Mutating a nanobody against a halobacterial pterin-binding domain-containing protein

The target is a pterin-binding domain-containing protein from Halobacteria.

Target sequence, possibly a single domain: MTRDELANASDLLESAAETTSGDAADRLTEIASQIERLATADRGPDHGRLARWQNALGEVKADVDEATGETIEEALDAIVAYRSTVDGV

Starting nanobody, numbered sequentially along the chain: EVQLVESGGGLVQPGRSLTLSCAASGFTIGRAVMGWYRQAPGKQRELVAAIIRGSSAYADSVKGRFTISRDNAKNSIYLQMNSLRPEDTALYYCARIEFPLSGGIDPVWGQGTQVTVSS

All structures and changes in binding described here are predictions, not measurements.

The first mutant carries S56N in CDR2 and I105W in CDR3, and its predicted affinity is lower. In the parent sequence, Ser56 only grazes target Glu5 and Ala81, and Ile105 has no stable contact. The mutant cannot be placed reliably on the target, and the old contacts do not explain the loss.

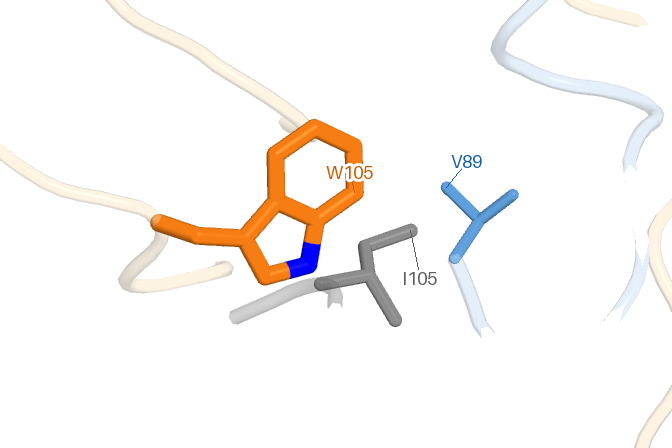
I105W near target Val89, overlaid on the parent's pose, with the old side chain gray, the new one orange and the target blue. Dashes in these pictures mark polar contacts in a single prediction; the text follows the consensus of the predictions, so the two can differ.

Combining I52N, R53N and G104F is expected to reduce affinity. In CDR2, Ile52 rests against target Asp77 and Val80, while Arg53 forms salt bridges with target Glu73 and Asp77. Gly104 in CDR3 just brushes target Val89. The new pose is uncertain, but losing both a hydrophobic contact and a positive charge could be costly.

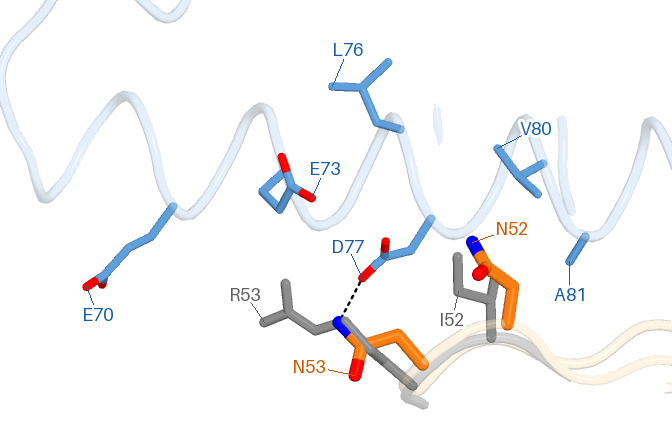
I52N and R53N beside target Glu73, Asp77 and Val80.

With I52P, R53S and S56Y, computed binding goes down sharply. No dependable pose emerges. Proline may distort CDR2, serine cannot replace the arginine's salt bridges, and tyrosine adds bulk at the edge of the interface.

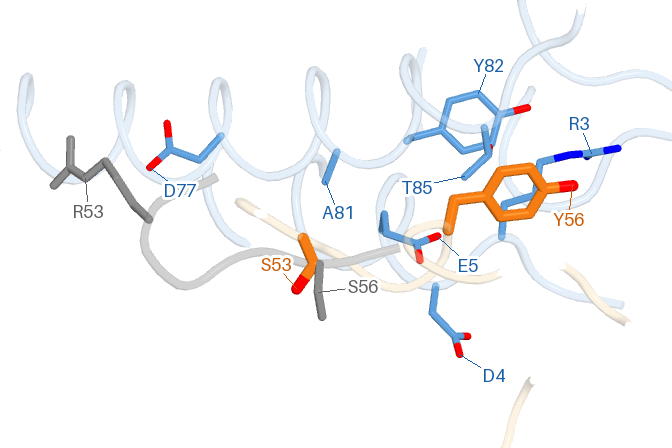
S56Y and R53S overlaid on the parent's pose, with target Glu5, Asp77 and Ala81.

The mutant pairing V33M with R53N ranks worse. Val33 in CDR1 originally meets target Val80, a match of two hydrophobic side chains. The longer methionine or the loss of the binder's Arg53 could be responsible, but the new contacts are unresolved.

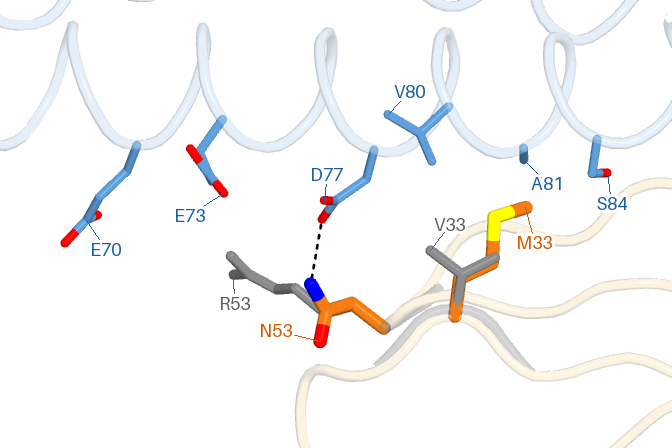
R53N and V33M with target Glu73, Asp77 and Val80.

R53K with F99M makes the modelled interaction much weaker. Phe99 in CDR3 normally lies against target Arg83 and Ser84. Lysine keeps the charge and methionine stays hydrophobic, yet the mutant finds no convincing pose, suggesting that shape matters at one or both positions.

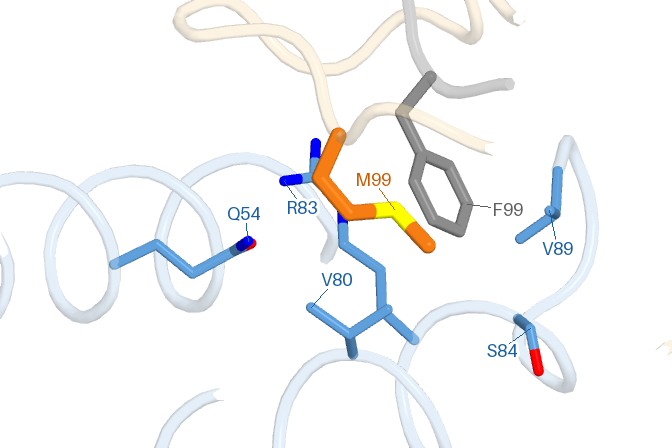
F99M among target Val80, Arg83, Ser84 and Val89.

Together, V33L, S55A and S56T are expected to enhance affinity greatly. The partners stay the same: Leu33 meets target Val80, Ala55 rests on target Asp77, and Thr56 skims target Glu5 and Ala81. Leucine may fill space better, and alanine may be easier to bury than serine, but their effects cannot be separated. This mutant becomes the parent sequence.

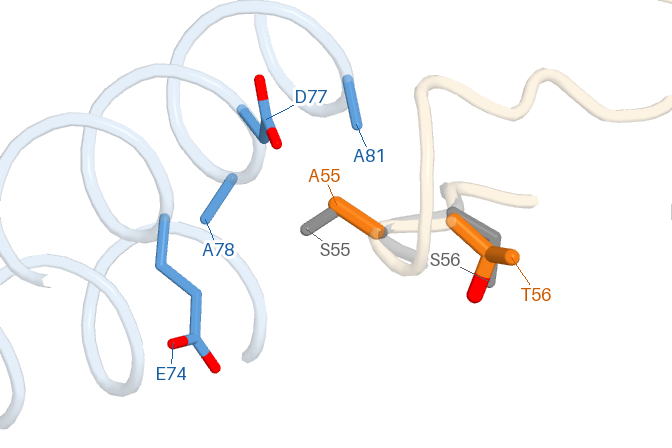
S55A and S56T near target Asp77 and Ala81.

Next come R53N and G54R, and computed binding goes up. Asn53 gives up the arginine's salt bridges but hydrogen-bonds to target Asp77 and sits against it. Arg54 forms a salt bridge with target Glu74, where glycine had no lasting contact, and the binder's Phe99 now also reaches target Val80 and Val89. Since R53N appeared earlier in losing mutants, it may depend on the neighboring arginine or the updated parent. Both mutations are carried forward.

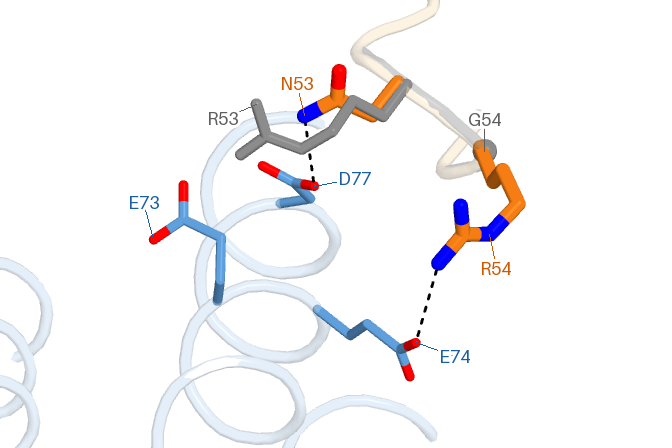
R53N and G54R facing target Glu73, Glu74 and Asp77.

For L33K, I52V and N53H, predicted affinity is far lower. No trustworthy pose is available. Lysine would bring a charge to hydrophobic target Val80, valine shortens a side chain covering that residue, and histidine may alter the fit at target Asp77.

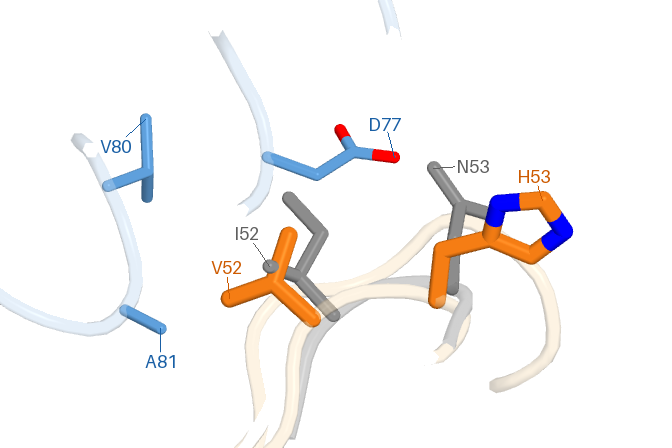
I52V and N53H beside target Asp77, Val80 and Ala81.

A mutant with G30I, F99I and P100H ranks worse. Ile30 in CDR1, like the glycine, has no steady partner. Ile99 keeps target Arg83 but loses Val80, Ser84 and Val89. Pro100 lay against target His47 and Gly88 and made a backbone hydrogen bond to Arg83, which His100 only grazes. The binder's Gly103 gains a backbone hydrogen bond to target His47, apparently too little to offset the thinner CDR3 packing.

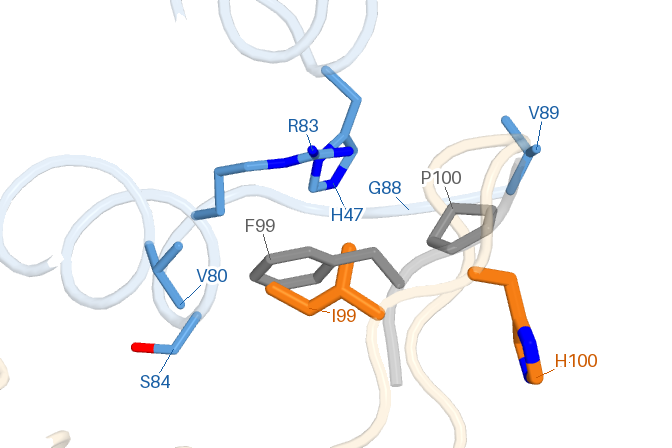
F99I and P100H with target His47, Arg83 and Val89.

When G30I is paired with L101N in CDR3, the modelled interaction gets stronger. Neither position holds a steady target contact before or after, so the contacts do not explain the gain. Both mutations join the parent sequence.

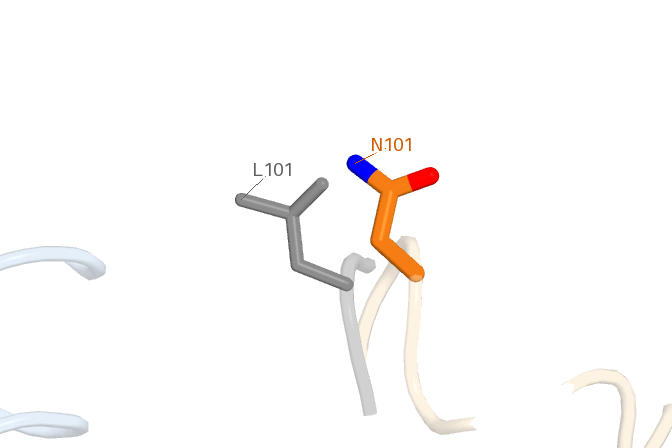
L101N, with no target residue near enough to draw.

R31K, L33F and N53H are expected to reduce affinity substantially. Lys31 loses the arginine's faint touch on target Glu73, while His53 keeps the hydrogen bond to target Asp77. Phe33 extends from target Val80 to Ala81 and Ser84, and the binder's Asp60 picks up target Met1. Extra contacts need not mean a better fit: the ring may crowd the helix.

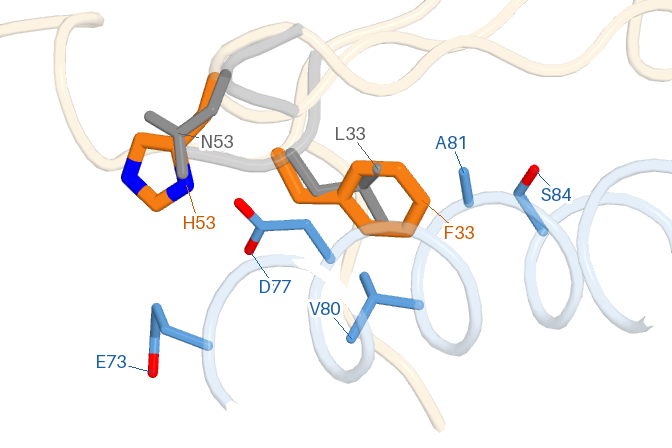
L33F and N53H along target Asp77, Val80, Ala81 and Ser84.

Introducing I52H and A57E sends computed binding steeply down. Ala57 in CDR2 sits against target Glu5 and Ala81, where a glutamate could meet charge repulsion, and His52 would offer target Val80 a more polar partner. The mutant's placement is too uncertain to confirm either idea.

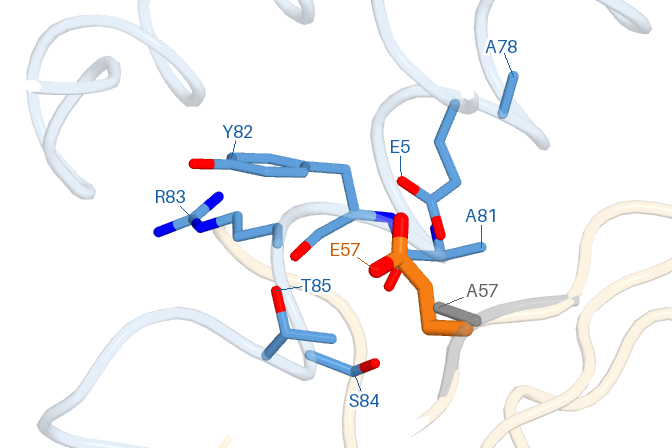
A57E overlaid on the parent's pose, near target Glu5 and Ala81.

The combination of R54H and A57N ranks far worse. His54 loses the salt bridge to target Glu74. Asn57 gains a hydrogen bond to the backbone of target Ala81 but leaves Glu5. The new bond seems a poor exchange for the lost charge pair and packing.

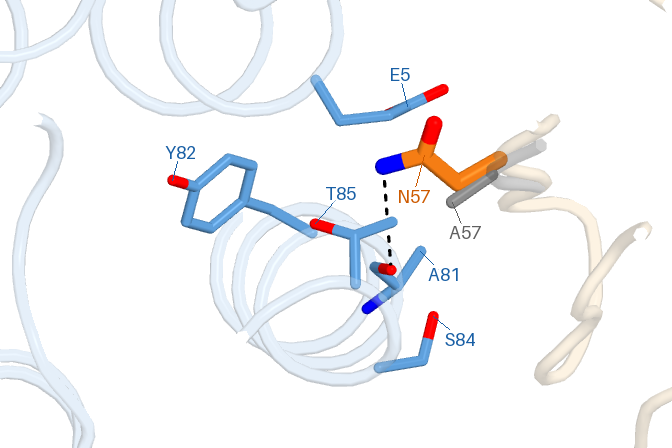
A57N with target Glu5 and Ala81.

With N53R, Y58T and F99Q, the modelled interaction gets far weaker. Arg53 recovers its salt bridges to target Glu73 and Asp77, the binder's Lys63 gains one to target Glu5, and Pro100 settles against target Arg83. However, Thr58 loses a light touch on target Thr85, and Gln99 retains only target Val80. Losing the aromatic ring plausibly outweighs the added charge pairs.

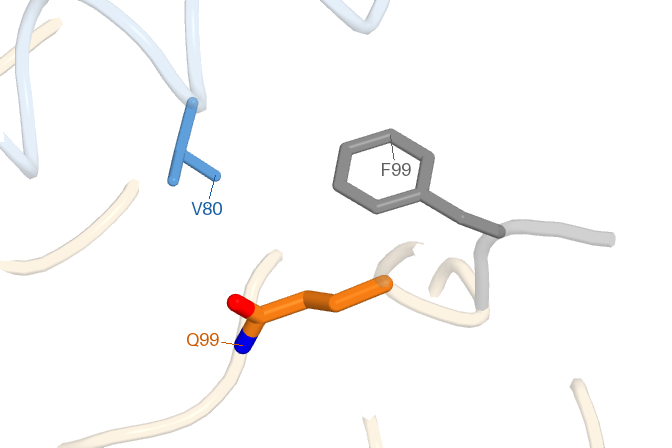
F99Q near target Val80, with the parent overlaid on the mutant's pose.

I52F and F99W leave predicted affinity much lower. Both enlarge binder side chains that already touch target Val80. Overcrowding is a reasonable guess, although no reliable pose shows it.

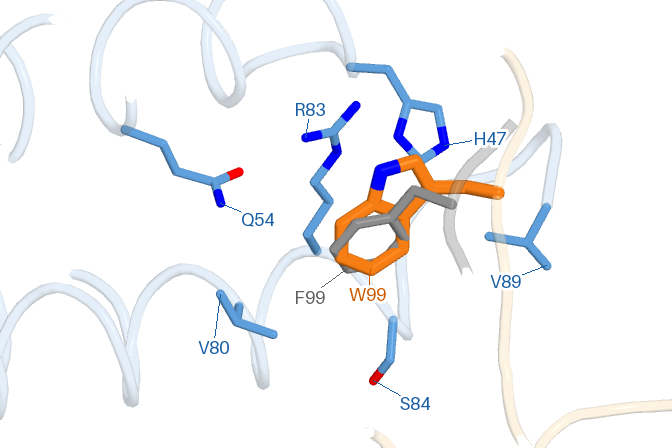
F99W among target Val80, Arg83, Ser84 and Val89.

After R54N and A55Y, computed binding drops markedly. Tyr55 keeps the alanine's contact with target Asp77, spreads onto Glu74 and Ala78, and hydrogen-bonds to Glu74. Meanwhile, Asn54 loses the salt bridge and the binder's Ala57 parts from target Glu5. A neutral hydrogen bond may not replace a positive charge on this acidic surface.

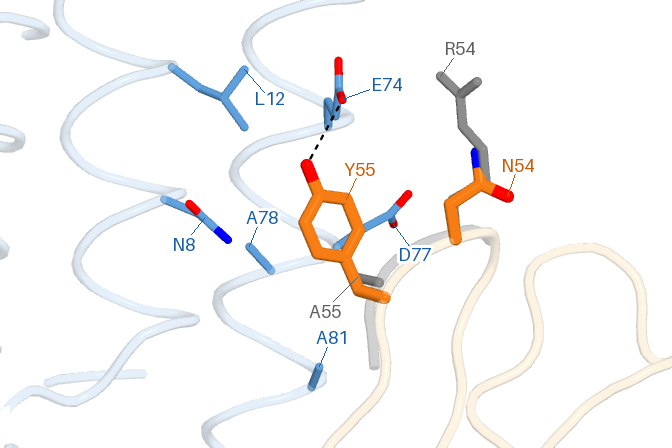
A55Y and R54N beside target Glu74, Asp77 and Ala78.

The L33Y and I52R mutant ranks far worse. Its binding geometry is unresolved, but both aliphatic residues covering target Val80 become larger and more polar, which probably suits that hydrophobic spot poorly.

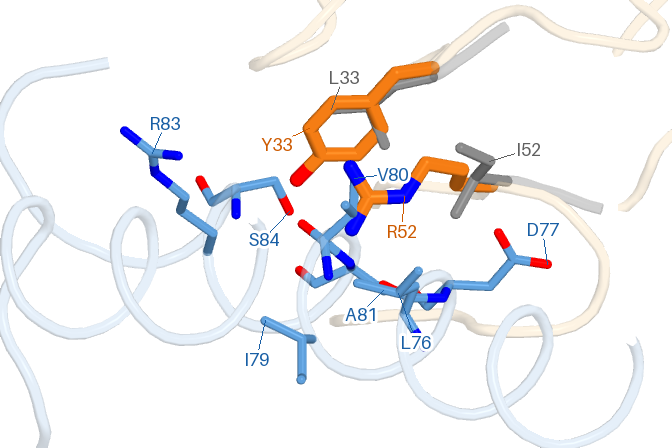
I52R and L33Y overlaid on the parent's pose, near target Asp77 and Val80.

L33V, E98F and F99E are expected to reduce affinity greatly. Valine shortens the reach toward target Val80, Phe98 replaces a residue that only brushes target Val89, and Glu99 puts a charge where the ring met both valines. That charge may be hard to bury, though the mutant cannot be positioned with confidence.

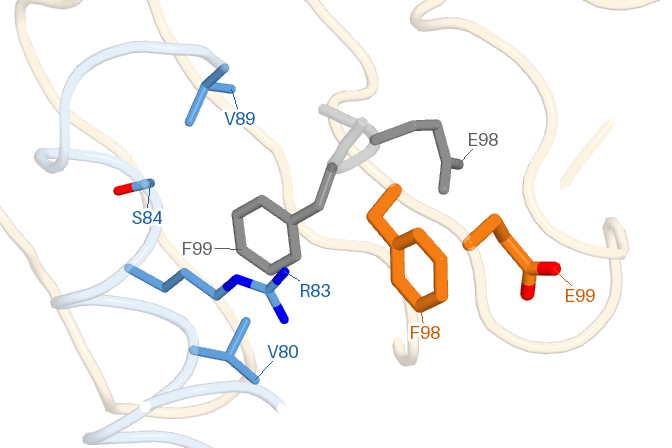
F99E and E98F overlaid on the parent's pose, with target Val80, Arg83 and Val89.

The best design overall carries G30I, V33L, R53N, G54R, S55A, S56T and L101N. It ranks far better than the start, and its interface is confidently predicted.

Final sequence: EVQLVESGGGLVQPGRSLTLSCAASGFTIIRALMGWYRQAPGKQRELVAAIINRATAYADSVKGRFTISRDNAKNSIYLQMNSLRPEDTALYYCARIEFPNSGGIDPVWGQGTQVTVSS

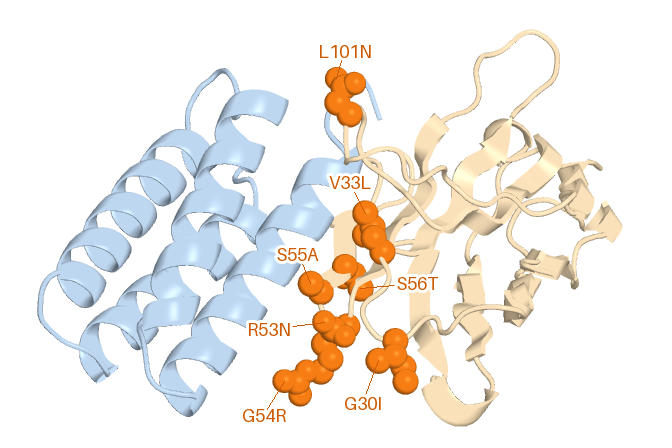
The final complex, with the target pale blue, the binder pale orange and the mutated side chains as orange spheres.

The predictions favor a binder that covers the target helix from Glu74 to Thr85, matching hydrophobic surface at one end and acidic surface at the other. Around target Val80, they favor medium aliphatic side chains, Leu33 and Ile52, and a phenylalanine at position 99 that also reaches target Arg83, Ser84 and Val89. Framework Leu47 covers target Ser84 and Thr85. At the acidic end, they favor positive Arg54 facing target Glu74, with hydrogen-bonding Asn53 and small Ala55 at target Asp77. Another small residue, Ala57, suits the space by target Glu5 and Ala81.

The predictions disfavor replacing the binder's Ile52 or Phe99, removing the charge at position 54, enlarging positions 55 or 57, and putting an aromatic or charged residue at position 33. Each of these changes came with other mutations, so the individual preferences are inferences. Added contacts did not rescue mutants that gave up the Phe99 ring or the Arg54 salt bridge.